A binder for this site on the damage-inducible protein DinB has to hold two kinds of surface: an irregular loop that mixes charged, polar and greasy groups, and a neighbouring stretch of helices rich in histidines and aromatic rings. Here a 65-residue minibinder is mutated step by step, each variant being compared with the best design so far, the reference. All structures and outcomes are computed rather than measured, so any statement about binding is a prediction.

Target sequence: MSATTVSNAILSKPVISSPARASAVDTLKMLVRYKAWANALTFNSVMQLPEGEALRPRQTRFGNMVHTLNHVYVIDDIFQHHLLGKKHGYTARNTEITPAFDELWQAVQVMDRWYVDVVDSWSDEDLATAVHFEFVGGGQGVMTREEIVLHIVNHGTYHRGFVGDMMYQVPVTPPSNDLPVYIRDCHRQGG

Starting binder: MSSYEKRALEVFEKLLAMAREKYGGKLDKKLRKQFREALEDGTAEAFLHKLRKSLGDDSDDDLDY

In silico complex, binder last:
């Protein structure tokens, strides 16, 4: 009787294909989750700095750690508007007035969740959709959805590198927020 | 003074110092008045941006980062 039960699986077994390799959209889903994870580590580390260090003037493009992170948020917000087909109100790629740290962190969490959700809503075919926009300061641009997401993930990583370098100058050790750490500790653990 | 106004004032004082180096302090009274008006009107961000550009800081002309 048990052998007959096994043969039932054989007789009616659907065609089971091999697991597909990760698609481009699956890679982007991983990357936006990596972005959110890396931001959380970085913002939590900035939160734990000695008083005044996050805003301490340094020889860097945007003056200090918080203003550097604000620039990343502004670019994320600009590209969110482009993906939504909406006009934004920015006249520069940062703000003159740095937001309060906790307000910035809250805004970043909302933004990171939005990018995860929007990429989760896409199929692989949706990645080739062209997005037309105006650059801040003028000029026309076009990027695919895939290119935009690659940009904001890469751009966030780029500037978190400067924040990490500023942390060494405090000194504190910056968080281990590299992609292989995310893959090992989060993505392969059930993410 | 609110936390926002304190942060705006910090940016303004840095830009005012740059203006003093360039124009010898002749614009201090005018700029302080304009800054206070911008705070009252909710236009401090735009005022500070315009002031920075007028001082020759075009760092926002680059490509997206």
């Amino acid at each position: 009787m048990s052998a007959t039960t096994v043969s039932n699986a054989i007789l009616s077994k659907p065609v089971i294909s091999s697991p597909a390799r990760a698609s481009a959209v699956d890679t982007l889903k991983m990357l936006v989750r990596y972005k959110a994870w890396a931001n959380a580590l970085t913002f939590n580390s900035v939160m734990q700095l000695p008083e005044g260090e996050a805003l301490r003037p340094r020889q860097t493009r945007f003056g200090n750690m918080v203003h550097t992170l604000n620039h990343v948020y502004v670019i994320d917000d600009i590209f969110q508007h482009h993906l939504l087909g909406k006009k934004h109100g920015y006249t520069a790629r940062n703000t003159e007035i740095t937001p309060a740290f906790d307000e910035l962190w809250q805004a970043v969490q909302v933004m990171d969740r939005w990018y995860v959700d929007v990429v989760d809503s896409w199929s692989d075919e949706d990645l080739a959709t062209a997005v037309h926009f105006e650059f801040v300061g003028g000029g026309q641009g076009v990027m695919t959805r895939e290119e935009i997401v690659l940009h904001i993930v890469n751009h966030g990583t780029y500037h978190r590198g400067f924040v990490g370098d500023m942390m060494y100058q405090v000194p504190v050790t910056p968080p281990s927020n590299d992609l292989p750490v995310y893959i090992r500790d989060c993505h392969r653990q059930g993410g | 003074m609110s936390s926002y106004e304190k942060r705006a004032l910090e940016v303004f004082e840095k830009l005012l110092a740059m203006a003093r180096e360039k124009y010898g302090g002749k614009l201090d009274k005018k700029l302080r008045k304009q800054f206070r008006e911008a705070l009252e009107d909710g236009t401090a961000e735009a005022f500070l941006h315009k002031l920075r550009k007028s001082l020759g800081d075009d760092s926002d002309d680059d490509l997206d980062y």

At the start, binder helices 1 and 3 flank target E96 and I97 in the loop, while the binder's acidic C-terminal end reaches target R61, R93 and H155.

The first step combines E45D and Y65H, and the modelled interface improves. The shorter acid on helix 3 keeps its hydrogen bonds to the backbone of target E96 and I97 and now also fits against I97. At the binder's tip, H65 lies against target R93 and F135, and its backbone hydrogen bond goes to target H151 instead of H155. Either mutation could be responsible, and both enter the reference.

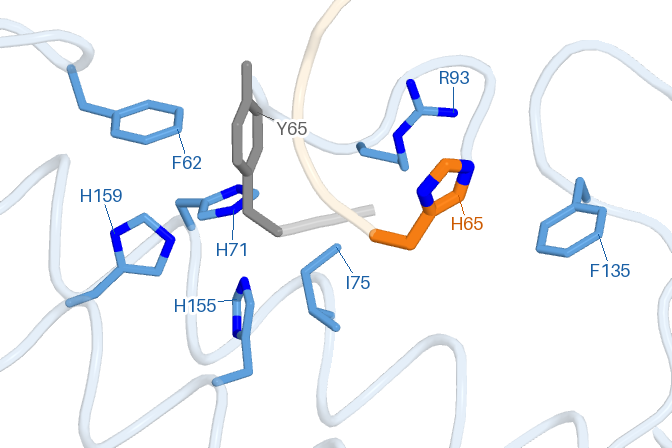
Y65H near target R93, F135 and H155, with the old side chain in gray, the new one in orange and target residues in blue. In every panel, a dashed line is a polar contact in that particular model; the description keeps to bonds found in a majority of the models.

With D45N and D64T, the modelled interface deteriorates sharply. N45 retains the hydrogen bonds to the target backbone, though it loses side-chain packing with target E96. The larger change is in the tail, where D64 hydrogen-bonds to target H71, H155 and H159 and threonine merely rests against H71. Losing a carboxylate suited to those histidines is the likelier cause, although D45N may contribute.

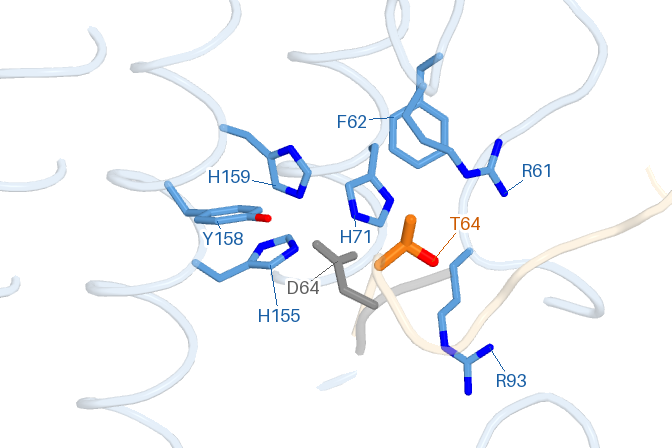
D64T among target H71, H155 and H159.

D45L with L63W also brings a severe deterioration, and the binder can no longer be placed reliably. Leucine cannot make the hydrogen bonds of D45, and tryptophan may be awkward in the space L63 fills between target R61, F62, R93 and N94. Without a trustworthy pose, both explanations remain guesses.

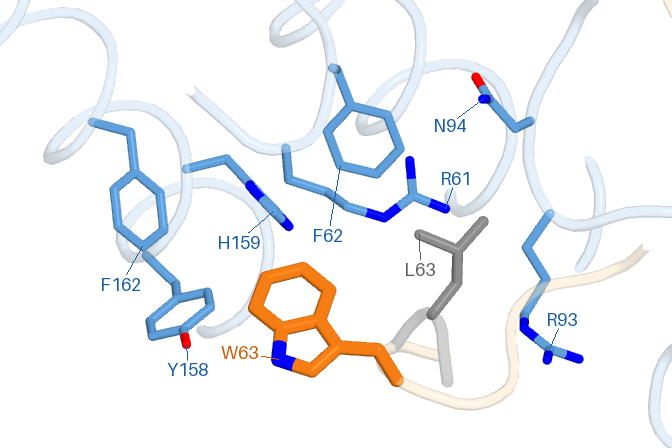
L63W near target R61, F62, R93 and N94.

L48F alone makes the modelled interface deteriorate. The ring meets target E96 and I97 just as leucine does, but binder D45 loses its packing against I97, while binder R7 and V11 gain contacts. The extra bulk probably changes how the helices sit on the loop.

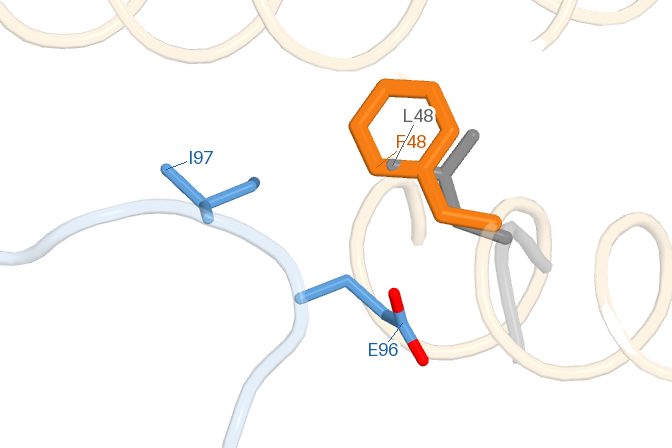
L48F beside target E96 and I97.

The modelled interface improves with L63I and H65Y. Isoleucine stays against target R61, F62 and R93 and preserves the backbone hydrogen bond to R93, while binder D62 gains contact with R61. The restored tyrosine makes the same contacts as histidine. A better-seated tail is plausible, but the credit cannot be divided, and both mutations are carried forward.

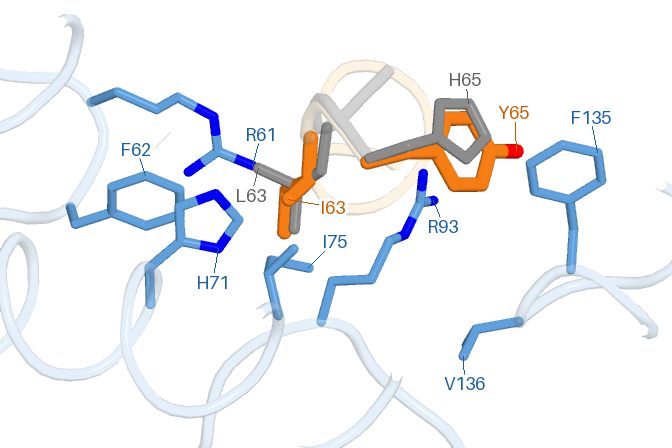
H65Y and L63I with target R61, F62, R93 and F135.

Pairing R52N with I63Y leads to a deterioration. Asparagine replaces a salt bridge to target E96 with a neutral hydrogen bond. Y63 reaches target Y158 and H159 but gives up R93, backbone hydrogen bond included, and binder D62 leaves target R61. The new aromatic contacts apparently do not repay these losses.

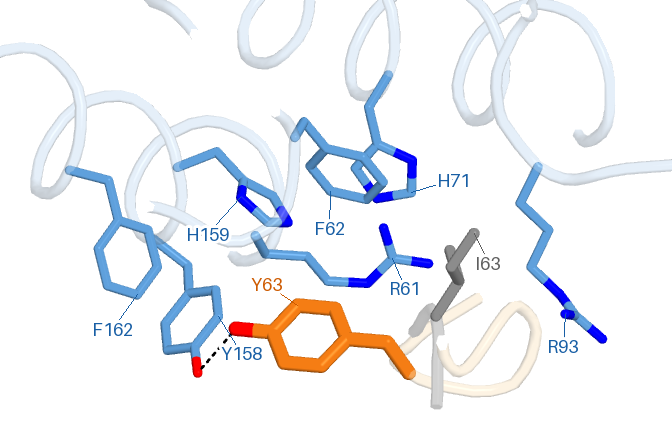
I63Y among target R61, F62, R93, Y158 and H159.

Y4F and I63P together make the modelled interface deteriorate. On helix 1, F4 covers target I97 much as tyrosine does. Proline, however, only grazes target R93 and loses R61 and F62. It also lacks a backbone NH, and the hydrogen bond to R93 passes to binder D62. The contacts point mainly to the proline.

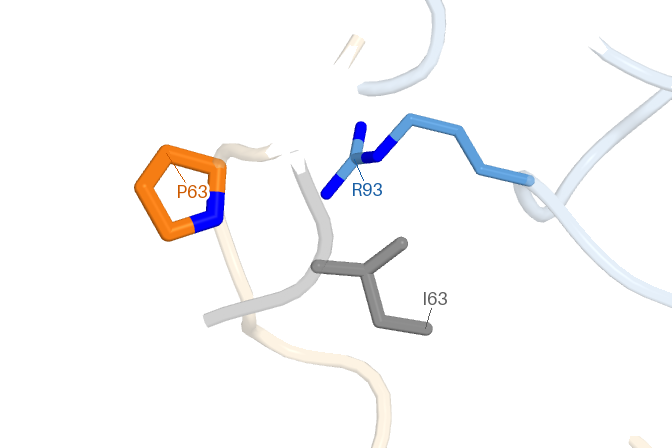
I63P near target R93, with the old binder superposed on the new pose.

Next comes E10A, and the modelled interface improves. Neither side chain at this helix 1 position makes lasting contact with the target, so the contacts offer no explanation. Alanine may favor the helix, or less negative charge may help. A10 joins the reference.

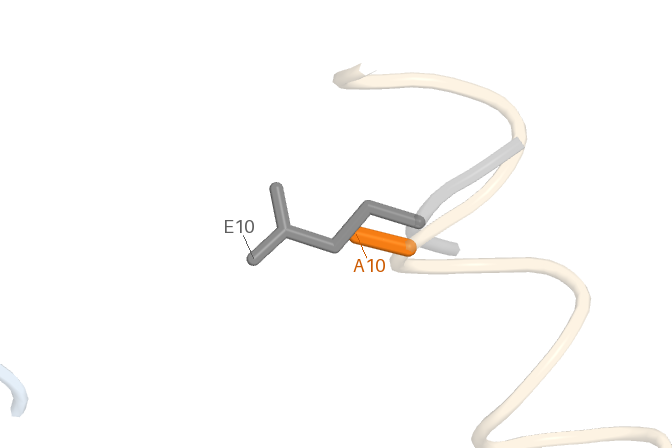
E10A, with no target residue close enough to be drawn.

H49Q leaves the modelled interface essentially unchanged. Glutamine on helix 3 keeps the hydrogen bond to target T91 and the contact with E96, while shedding the ring's packing against T91 and A92. That packing seems dispensable here, but with no gain the reference keeps histidine.

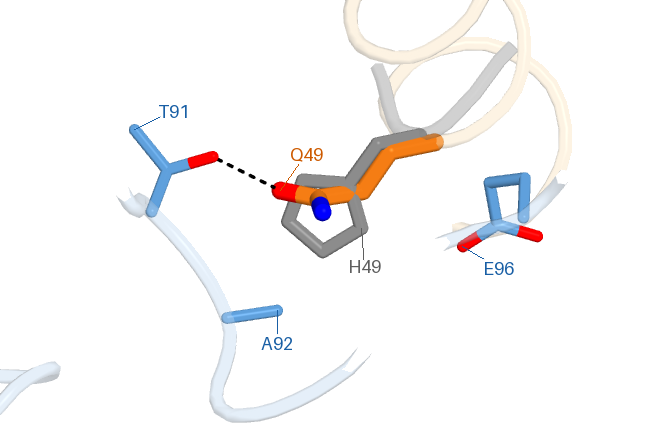
H49Q beside target T91, A92 and E96.

Under D45H and R52N, the modelled interface deteriorates drastically and no reliable pose emerges. The pair removes both the small acid that grips the backbone of target E96 and I97 and the salt bridge to E96. R52N has appeared before without the pose being lost, which casts suspicion on the bulkier H45.

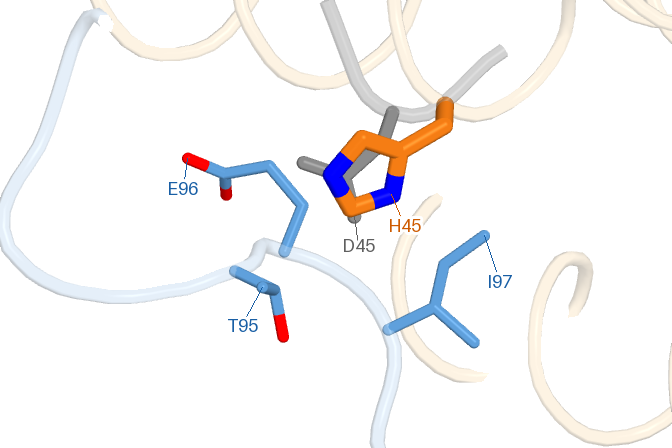
D45H near target T95, E96 and I97.

Combining L48F with Y65H gives a deterioration. Both new residues keep their predecessors' contacts, but binder A8 loses target I97, and binder H49 loses its hydrogen bond to target T91 and its contact with A92. Since L48F is unfavorable alone, this says little against histidine at the tip.

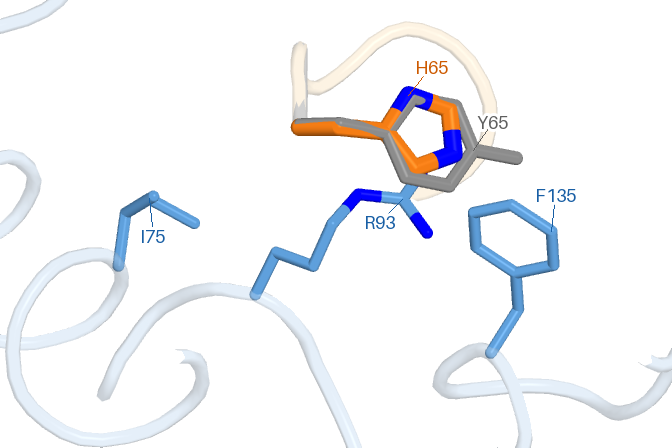
Y65H near target I75, R93 and F135.

D60N, a single mutation in helix 4, makes the modelled interface deteriorate markedly. The aspartate only brushes target R61, A92 and R93, whereas asparagine hydrogen-bonds to target H67, E96 and the T95 backbone. Meanwhile, binder H49 switches its hydrogen bond from target T91 to E96, and binder D62 loses its packing with target R61. The charge near the two arginines may matter more than the added hydrogen bonds, which come with a rearranged interface.

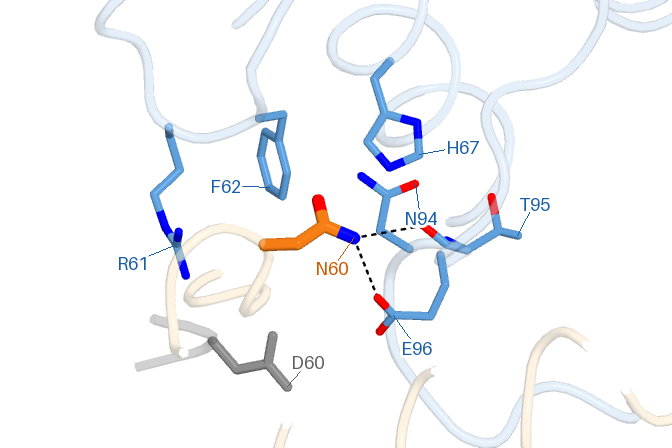
D60N near target R61, H67, T95 and E96, with the old binder superposed on the new pose.

The modelled interface deteriorates with V11A and Y65L. Alanine hardly reaches target E96 and I97, which valine covers. Leucine at the tip retains target F135 but loses R93 and the backbone hydrogen bond to H151. Both regions have thinner contacts, so either could account for the result.

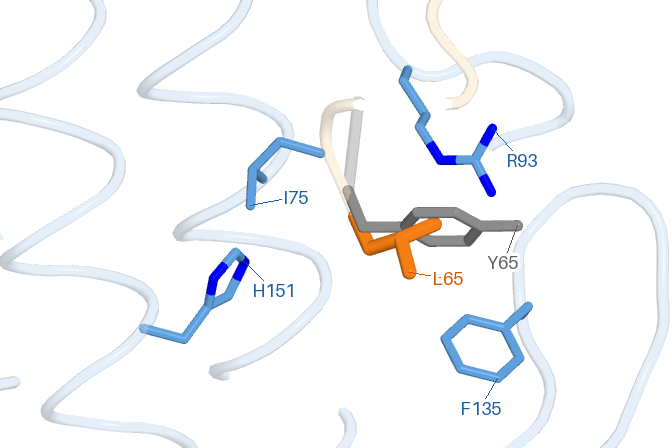
Y65L near target R93, F135 and H151.

When L48F is joined by H49Q, the deterioration is large. F48 still meets target E96 and I97, and Q49 even adds hydrogen bonds to the backbone of target A92 and N94, though it loses histidine's packing with T91 and A92. The contacts do not explain the size of the drop; perhaps glutamine is tolerated only while its neighbour fits well.

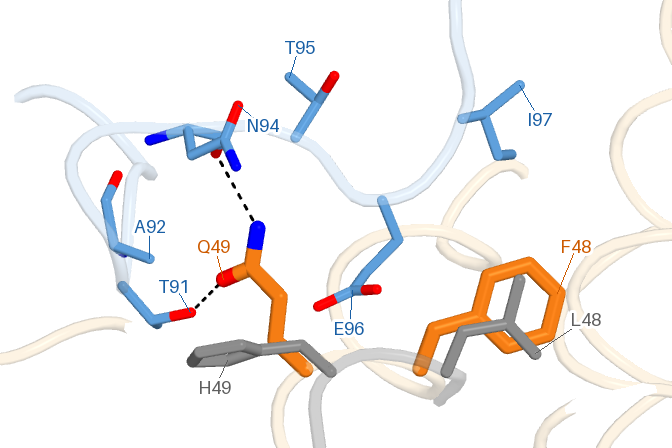
H49Q and L48F along target T91, A92, N94, E96 and I97.

A8D causes a steep deterioration of the modelled interface. Aspartate still touches target I97, but binder Y4 loses that residue and binder H49 leaves target T91. Pressing a carboxylate against a hydrophobic side chain is probably costly, and aspartate also suits a helix less well than alanine.

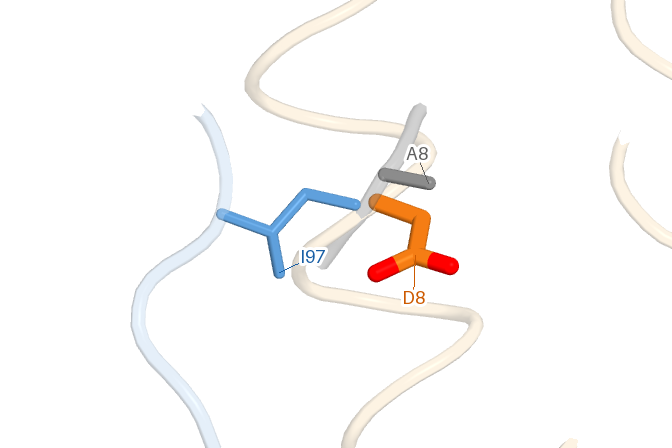
A8D beside target I97.

With A44T and H49K, the modelled interface deteriorates. Threonine makes fuller contact with target I97 than alanine does, and lysine keeps histidine's partners while adding a hydrogen bond to the backbone of target T91. Yet binder V11 and R52 both lose packing against target E96, suggesting that these local gains disturb the wider fit.

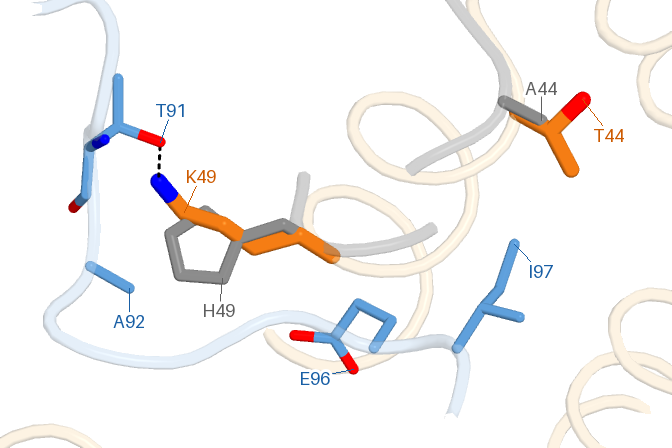
H49K and A44T with target T91, A92, E96 and I97.

R7V together with D64Q makes the modelled interface deteriorate heavily. Valine touches target I97 and T98 but cannot supply arginine's hydrogen bond to the T98 backbone. Glutamine only skims the site where D64 hydrogen-bonds to target H71, H155, H159 and R93. This echoes the step containing D64T, although neither replacement is tested alone.

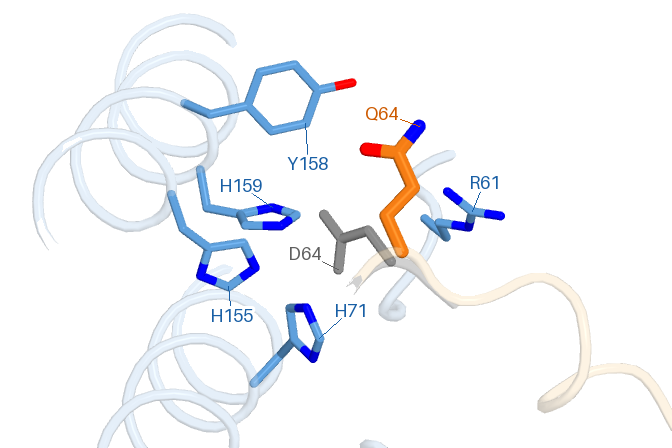
D64Q among target H71, H155, Y158 and H159.

The best design overall is the reference reached with E10A. It differs from the start by E10A, E45D and L63I, and its modelled interface is confidently placed and greatly improved.

Final binder: MSSYEKRALAVFEKLLAMAREKYGGKLDKKLRKQFREALEDGTADAFLHKLRKSLGDDSDDDIDY

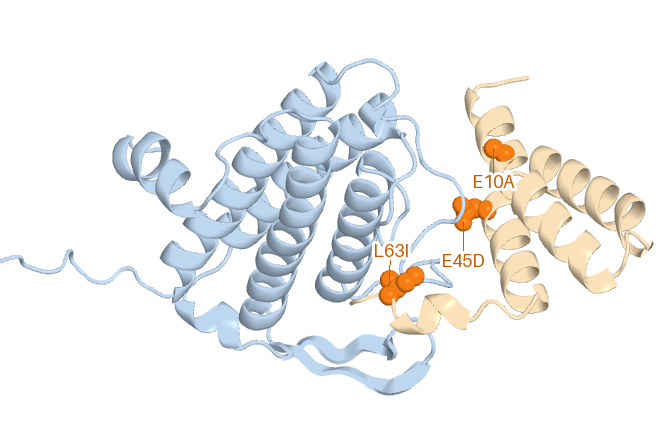
The final complex, with the target in pale blue, the binder in pale orange and side chains that differ from the start as orange spheres.

The predictions favor a binder that holds this target in two places. At the loop, target I97 wants a close, largely nonpolar surround from binder Y4, A8, V11 and L48, with no charge at position 8 and no phenylalanine at 48. A short acid at binder position 45 hydrogen-bonds to the loop backbone, R7 reaches the backbone of target T98, and R52 pairs with target E96. Histidine or glutamine at binder position 49 can serve target T91, and alanine is preferred to glutamate at the non-contacting position 10.

In the tail, the models favor aspartate at binder position 64 for target H71, H155 and H159, and the acids D60 and D62 near target R61. Binder position 63 suits a branched aliphatic residue that preserves the backbone bond to target R93, and position 65 a ring against target R93 and F135. Variants with aromatics or proline at 63, or with D45, D60 or D64 neutralized, all fare worse, though of these mutations only D60N is isolated. Extra hydrogen bonds are not worth pursuing when they come at the expense of the existing fit.